# Designing an antibody Fv against a Roadblock/LAMTOR2 domain

A lone tryptophan on a strand marked this site, beside helices bearing tyrosines, small hydrophobic residues and acidic side chains. The target was a Roadblock/LAMTOR2 domain-containing protein from Nitrosopumilales.

Target sequence: MSDSNYDKVKHLVEVEDDILAVFTVALGRENHMENLSIAKNAKITENFVDNIFAKLQGNFRNMKEELERDNILGRLKWTINETERIRTLIIYEKDRAVFVLIKSTTSLSDTVDNILGYYYESEDPPKDLFRI

Starting Fv: VH: EVQLLESGGGLVQPGGSLRLSCAASGFTFKRPRAMWVRQAPGKGLEWVSGIDLISGSTVYADSVKGRFTISRDNSKNTLYLQMNSLRAEDTAVYYCAYYHISYFDPTRFEIWGQGTMVTVSS VL: DIQMTQSPSTLSASVGDRVTITCRASQSISSYLAWYQQKPGKAPKLLIYKASTLQSGVPSRFSGSGSGTEFTLTISSLQPDDFATYYCQQQYTGFTFGQGTKVEIK

Predicted starting complex, target first:
Amino acid sequence: MSDSNYDKVKHLVEVEDDILAVFTVALGRENHMENLSIAKNAKITENFVDNIFAKLQGNFRNMKEELERDNILGRLKWTINETERIRTLIIYEKDRAVFVLIKSTTSLSDTVDNILGYYYESEDPPKDLFRI
Amino acid sequence: EVQLLESGGGLVQPGGSLRLSCAASGFTFKRPRAMWVRQAPGKGLEWVSGIDLISGSTVYADSVKGRFTISRDNSKNTLYLQMNSLRAEDTAVYYCAYYHISYFDPTRFEIWGQGTMVTVSS
Amino acid sequence: DIQMTQSPSTLSASVGDRVTITCRASQSISSYLAWYQQKPGKAPKLLIYKASTLQSGVPSRFSGSGSGTEFTLTISSLQPDDFATYYCQQQYTGFTFGQGTKVEIK
């Protein structure tokens, strides 16, 4: 109750030094970035982020729809694309997706673990692991 | 080695102020949660305050709201507790603690300091 | 603040006994509960977090269970090193502790 004003998405850009930008995209609307945060020491512009999002926007919404169809696999939680210079972590919420752009310069597992650990801190894993 | 060291305790009169420090060595403040916990002589543990080290959001126990302030200085790898309007019931050993929950490996990292004594007495 | 109530406040037991300590929260805290052991003059030691996950290096005779508002710490066969005070702590909103349970030699 005392933590009711907590908003983790607004602070994701501060979780790791390798994070370049964080933004959100509403899933029920046309693709455009909202809530853009660019890391203080990143030497990138909003236009650079727009160009990266343009390369990604054609696929992520359709992937969520296909994987969730008929509720065989459950909700899509997150995906990551790793390229030589940029990692893109996408976290899917009910009505929006959170995009985290990351430099590909250090440990993938440590960086992603810290971001997902911070974001999901209050969420437990499913207790029932025998579904197929 | 990863260690936490509290300092700044001592004797203070009621109504006075004191600032506690918690210096971290062997790791940086990339852990998302830190807290202060106190224990009066012969009594149980009482949580005092917590901070999200990423967002800077703070939370306080009802017994200290408005009198105590938790803060951090990332450049010094140090957590602080500013204690104002001190009362006799604030007499305790004060511990700092840090923890983090991994997403991929549920192994929890948690570390406590050894404590610093605060005595509020006339 | 979420109130945490432990039972019993003091427990007398012998080596080899099965010991059970309960903790009740004033509202649901899901599974965000930790158990700590504390010996005189020392900082608390984490035993269990997320209600039932055993911390690395803690003996397997310790176990935890529960969710929502009721939680249990069990020591299956008490050892001499286990005479200490035990605290539950909710980690859902804030980090409030129970009042503690002292486990004493009978």
């Amino acid at each position: 109750m005392s933590d009711s004003n907590y908003d983790k998405v607004k602070h994701l850009v501060e979780v790791e030094d390798d994070i370049l930008a964080v933004f959100t995209v509403a899933l029920g609307r046309e693709n455009h970035m909202e809530n853009l945060s660019i890391a203080k020491n990143a030497k990138i512009t909003e236009n650079f982020v727009d160009n990266i999002f343009a390369k990604l926007q054609g696929n992520f919404r359709n992937m969520k729809e296909e994987l969730e169809r008929d509720n065989i696999l459950g909700r899509l939680k997150w995906t990551i694309n790793e390229t030589e210079r940029i990692r893109t972590l996408i976290i899917y919420e009910k009505d929006r997706a959170v995009f985290v752009l990351i430099k590909s310069t250090t440990s993938l597992s440590d960086t992603v673990d810290n971001i997902l650990g911070y974001y999901y801190e209050s969420e437990d894993p499913p207790k029932d692991l025998f579904r197929i | 080695e990863v260690q936490l060291l509290e300092s700044g305790g001592g004797l203070v009169q009621p109504g006075g102020s004191l600032r506690l420090s918690c210096a971290a060595s062997g790791f940086t403040f990339k852990r998302p949660r830190a807290m202060w916990v106190r224990q009066a002589p012969g009594k149980g543990l009482e949580w005092v305050s917590g901070i999200d080290l990423i967002s800077g959001s703070t939370v306080y126990a009802d017994s200290v709201k408005g009198r105590f302030t938790i803060s951090r200085d990332n450049s010094k790898n140090t957590l602080y507790l500013q204690m104002n309007s001190l009362r006799a019931e604030d007499t305790a050993v004060y511990y700092c603690a840090y923890y983090h929950i991994s997403y991929f490996d549920p192994t929890r990292f948690e570390i406590w300091g050894q404590g610093t004594m605060v005595t509020v007495s006339s | 603040d979420i109130q945490m109530t432990q039972s019993p406040s003091t427990l007398s037991a012998s080596v080899g006994d099965r010991v059970t300590i309960t903790c009740r929260a004033s509202q649901s805290i899901s599974s965000y509960l930790a158990w700590y052991q504390q010996k005189p003059g020392k900082a608390p030691k984490l035993l269990i977090y997320k209600a039932s996950t055993l911390q690395s290096g803690v003996p397997s005779r310790f176990s935890g269970s529960g969710s929502g508002t009721e939680f249990t710490l069990t020591i299956s066969s008490l050892q001499p090193d286990d005479f200490a005070t035990y605290y539950c702590q909710q980690q859902y909103t804030g980090f409030t502790f129970g009042q503690g349970t002292k486990v004493e030699i009978k």

All structures and binding changes were computational predictions, not laboratory measurements. Numbering runs sequentially along each chain. Binder residues are marked VH or VL, and unmarked residues belong to the target. Each candidate was built on, and compared with, the incumbent: the best design so far.

## Candidate 1

VH I54V + S102L with VL T93S + F95Y scored below the starting design. VH I54 had packed against V15 and Y118, VH S102 had hydrogen-bonded to D113, and VL T93 to the M1 backbone. Valine offers less surface for packing, but with no reliable pose predicted, the cause remained uncertain.

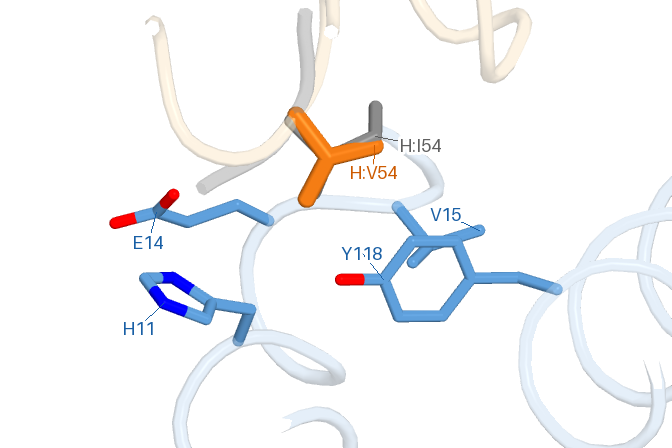
VH I54V beside H11, E14, V15 and Y118, with the old side chain gray, the new one orange and target residues blue. Dashes in these pictures mark polar contacts in a single prediction; only those that persist from model to model count as bonds in the text.

## Candidate 2

Predicted affinity decreased with VH Y99L + S102T + F104T and VL S30P. In CDR-H3, VH F104 had rested on W78, V112 and D113. The new interface could not be placed confidently, though small, polar threonine would plausibly cover that patch less well than an aromatic ring.

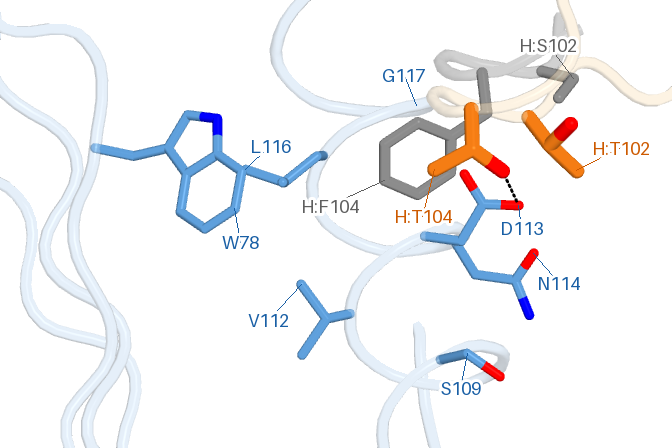
VH F104T + S102T with W78, V112, D113 and neighbors.

## Candidate 3

VH S55H + I101V with VL S30Y + K50H scored below the incumbent and gave no dependable pose. VH S55, in CDR-H2, had lain against H11, where a larger side chain may fit poorly. The other positions had made little or no contact.

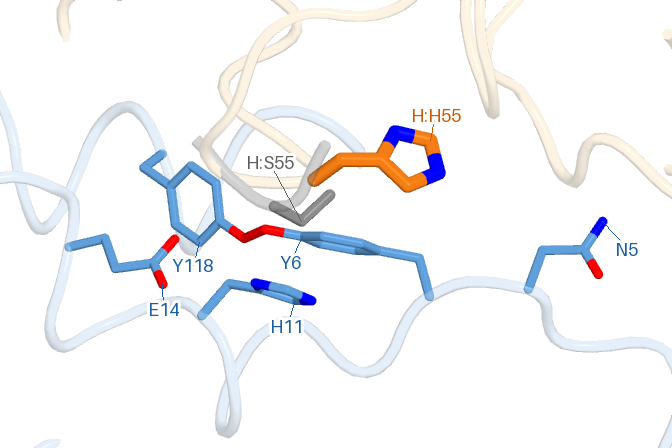
VH S55H near H11, E14 and Y118.

## Candidate 4

For VH D52R + S102L + T107S + R108L, predicted affinity fell. The candidate reversed the charge at VH 52, which had grazed Y118, and removed the hydroxyl that bonded VH S102 to D113. Its uncertain pose could not show whether either mattered.

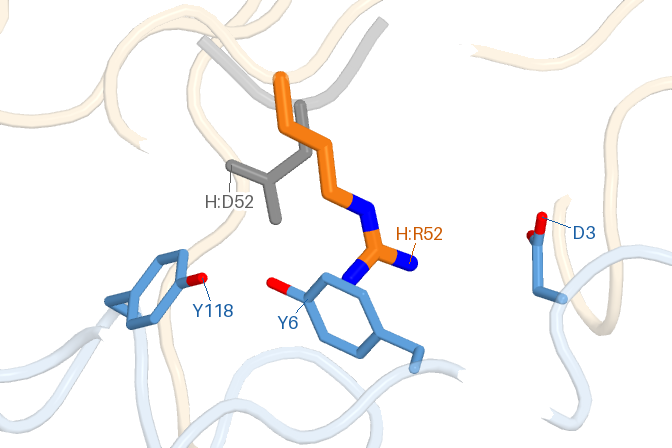
VH D52R, overlaid on the earlier pose, near D3, Y6 and Y118.

## Candidate 5

VH Y103N with VL S31N scored below the incumbent. VH Y103 had packed against W78, L116 and Y120, hydrogen-bonded to W78, and bonded to D113 through its backbone. VL S31 had only brushed D124. Although the pose was unresolved, losing the ring seemed the likelier cause, since asparagine offers little hydrophobic surface.

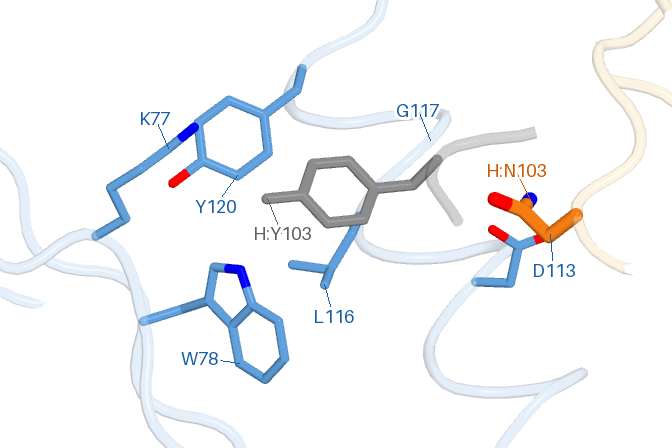
VH Y103N, overlaid on the earlier pose, with W78, L116 and Y120.

## Candidate 6

Predicted affinity dropped with VH I54L + S57N + Y99R + S102H, and no trustworthy pose emerged. Leucine branches differently from isoleucine and might sit less snugly on V15 and Y118. However, arginine also placed a charge at VH 99, where tyrosine had skimmed E121, and VH S102 lost its hydroxyl.

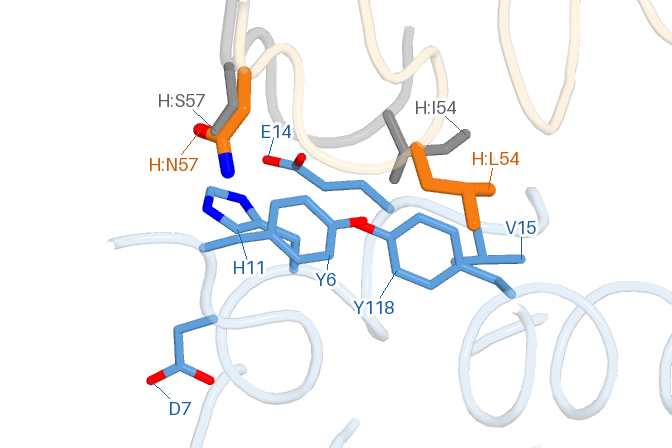
VH I54L + S57N, overlaid on the earlier pose, near H11, V15 and Y118.

## Candidate 7

VH R33F + V59T + S102R with VL S30T also scored below the incumbent. VH R33, in CDR-H1, had formed a salt bridge with E121 while lying near the like-charged K8. Phenylalanine would remove both the repulsion and the bridge, perhaps a poor trade, though the model could not settle on a pose.

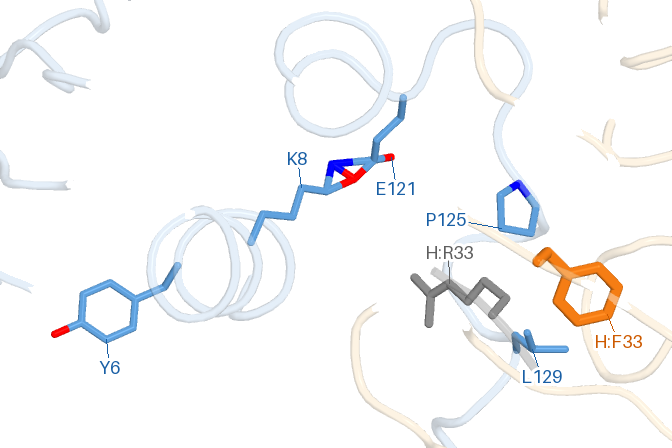
VH R33F among K8, E121 and neighbors.

## Candidate 8

With VH I54N and VL S30T, predicted affinity decreased. The light-chain change was conservative and peripheral, whereas asparagine put a polar amide where isoleucine had covered V15 and Y118. Lost hydrophobic packing was a reasonable inference, without a firm pose to confirm it.

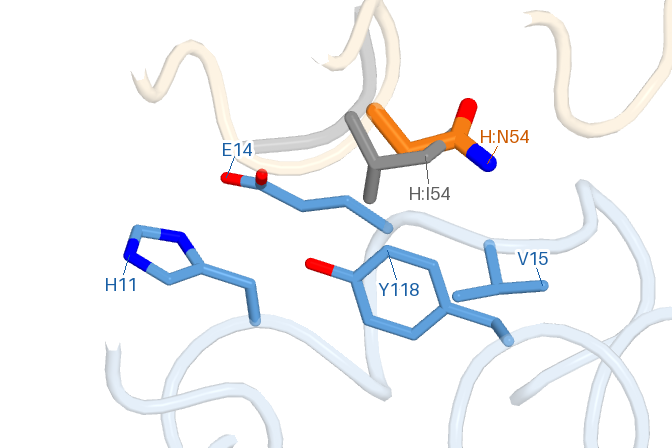
VH I54N, overlaid on the earlier pose, with H11, E14, V15 and Y118.

## Candidate 9

VH S55R + S57I + S102V + F104I scored below the incumbent, with its placement in doubt. Isoleucine kept VH 104 hydrophobic but lacked the flat face that had met W78. Arginine also added bulk at VH 55, where serine had touched H11.

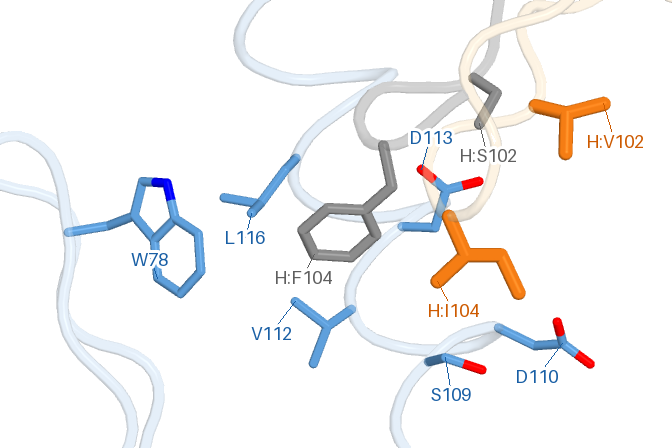
VH F104I + S102V, overlaid on the earlier pose, near W78, V112 and D113.

## Candidate 10

Predicted affinity fell sharply for VH D52N + S57F + Y103G with VL S31D. No credible pose remained. Glycine removed the whole side chain that had met W78, L116 and Y120, and may have loosened the loop. The other positions had contributed little contact.

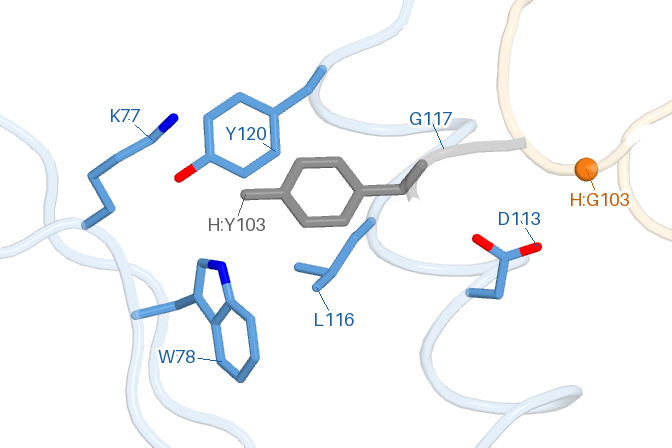
VH Y103G, overlaid on the earlier pose, with W78, L116 and Y120.

## Candidate 11

VH Y99Q + S102F + Y103W with VL Y32R scored below the incumbent. Tryptophan kept VH 103 aromatic but was larger and lacked tyrosine's hydroxyl. VL Y32, which had hydrogen-bonded to the backbone of S122 and E123, was lost too. The unreliable pose could not separate these effects.

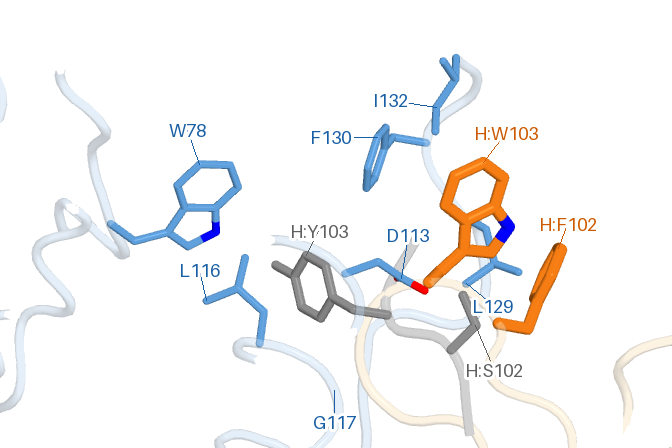
VH Y103W + S102F near W78, D113 and L116.

## Candidate 12

VH I54K + Y103I with VL T93S + G94L lowered predicted affinity and left the binding geometry unclear. Lysine brought charge to the V15 and Y118 patch, while isoleucine offered W78 neither a ring nor a side-chain hydrogen bond. Either could have been costly.

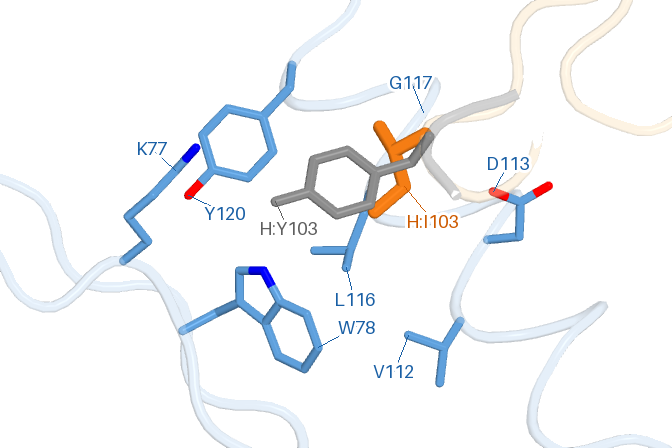
VH Y103I, overlaid on the earlier pose, with W78, L116 and Y120.

## Candidate 13

VH R31I + D52E + I101Y + P106D scored above the starting design and became the incumbent. VH I101 had only grazed G117, whereas tyrosine packed against G117 and E121. Glycine leaves a helix surface open, which may suit a broad ring.

The pose shifted, VH E52 packed on F130, and VH F104 gained S109. VH 31 and VH 106 made no steady contact before or after. No substitution could be credited alone.

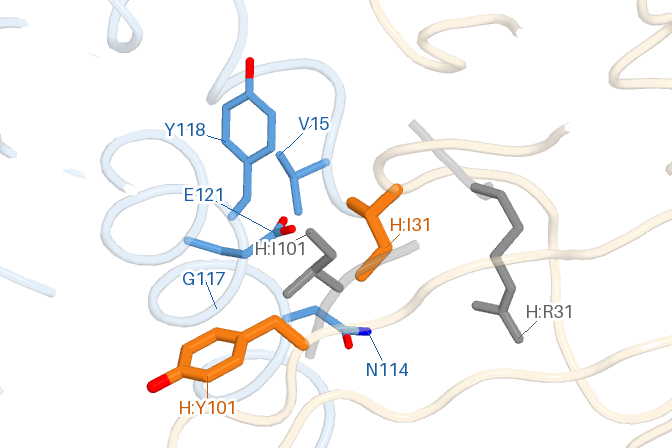
VH I101Y + R31I with V15, N114, G117, Y118 and E121.

## Candidate 14

VH I31T + I54M + Y103H with VL Y92V scored far below the new incumbent and had no convincing pose. VH I54 had by then been packing on H11, E14 and Y118, and flexible methionine might have fitted less firmly. Histidine, smaller and more polar than tyrosine, may have covered W78, L116 and Y120 poorly.

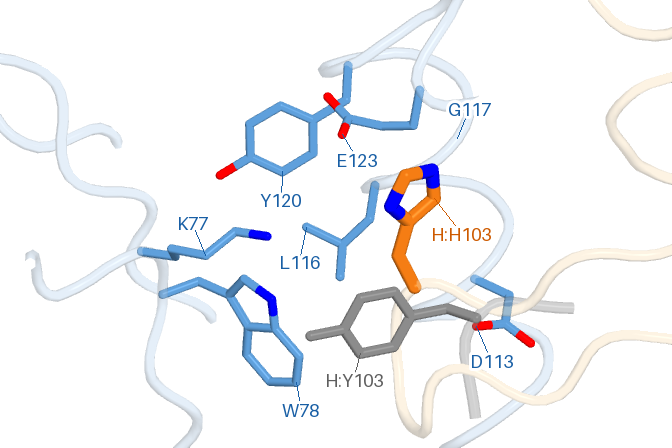
VH Y103H with W78, L116, Y120 and neighbors.

## Candidate 15

Predicted affinity increased with VH H100K + S102L, and both were carried forward. Histidine had scarcely reached N114, but the longer lysine hydrogen-bonded to it as the pose shifted. VH L102 gave up serine's hydrogen bond and only brushed D113.

That bond was therefore dispensable here. VH S102L had also appeared in candidates 1 and 4, so their losses may have reflected the accompanying substitutions or the different background.

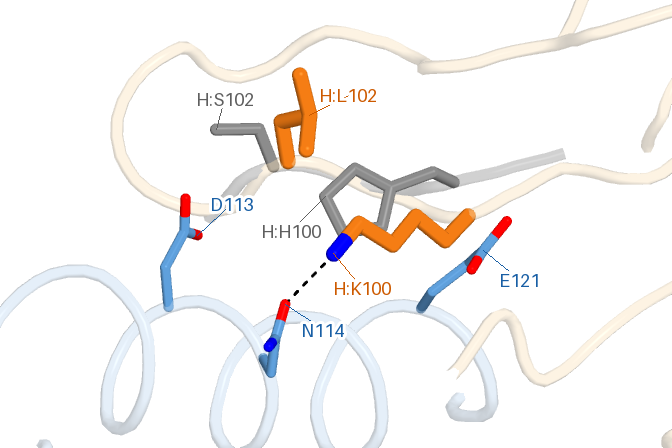
VH H100K + S102L with D113, N114 and E121.

## Candidate 16

VH P32G + T107S with VL Y32V + Q91D scored above the incumbent and replaced it. VH 32 lost its packing on Y118, and VL 32 its packing on P125. VL D91 gained only a faint touch on M1, and VH 107 stayed out of contact. These contacts did not explain the gain, although glycine may have let CDR-H1 settle differently.

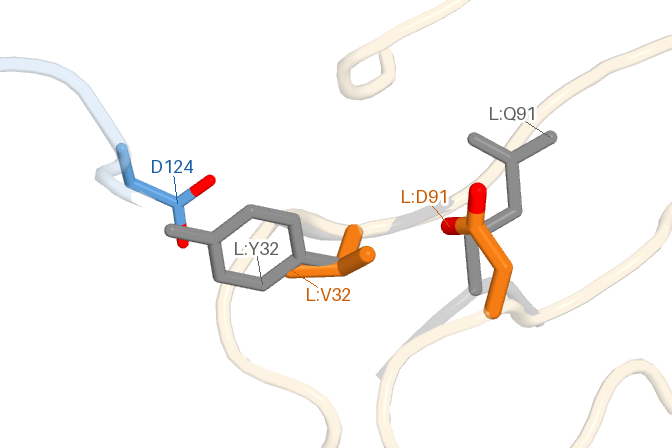
VL Y32V + Q91D near D124, with the old binder overlaid on the new pose.

## What the target wants

Candidate 16 was the best design, scoring far above the start with a confidently predicted interface. It combined the substitutions of candidates 13, 15 and 16.

Final Fv: VH: EVQLLESGGGLVQPGGSLRLSCAASGFTFKIGRAMWVRQAPGKGLEWVSGIELISGSTVYADSVKGRFTISRDNSKNTLYLQMNSLRAEDTAVYYCAYYKYLYFDDSRFEIWGQGTMVTVSS VL: DIQMTQSPSTLSASVGDRVTITCRASQSISSVLAWYQQKPGKAPKLLIYKASTLQSGVPSRFSGSGSGTEFTLTISSLQPDDFATYYCQQDYTGFTFGQGTKVEIK

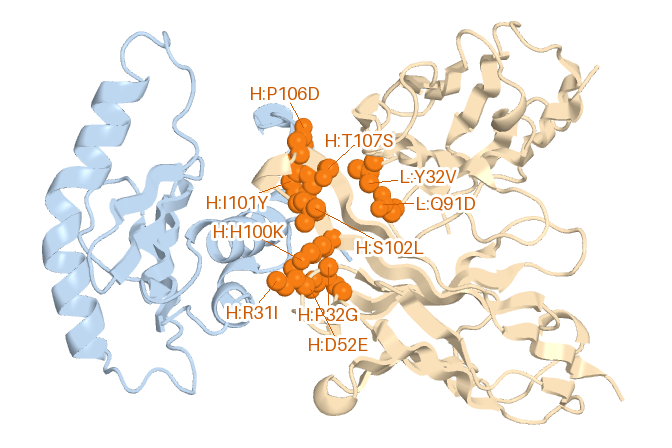
The final complex, with the target pale blue, the binder pale orange and side chains that differ from the start as orange spheres.

VH carried the final interface. The predictions favored a row of aromatics in CDR-H3: VH Y101 over G117, Y120 and E121; VH Y103 against W78, L116 and Y120; and VH F104 against W78, S109, V112 and D113. The latter two also bonded to D113 through their backbones.

Beside them, the favored design placed branched hydrophobic residues, VH I31 and VH I54, on V15 and Y118, with small VH S55 against H11. Long, basic side chains supplied the polar contacts: VH K30 paired with D17, VH R33 with E121, and VH K100 with N114. VH E52 lay near the like-charged E121, a possible liability.

The predictions argued against replacing VH Y103, VH F104 or VH I54, even with similar residues, and more tentatively against enlarging VH S55 or removing the charge of VH R33. Because substitutions always came in groups, these preferences remained inferences.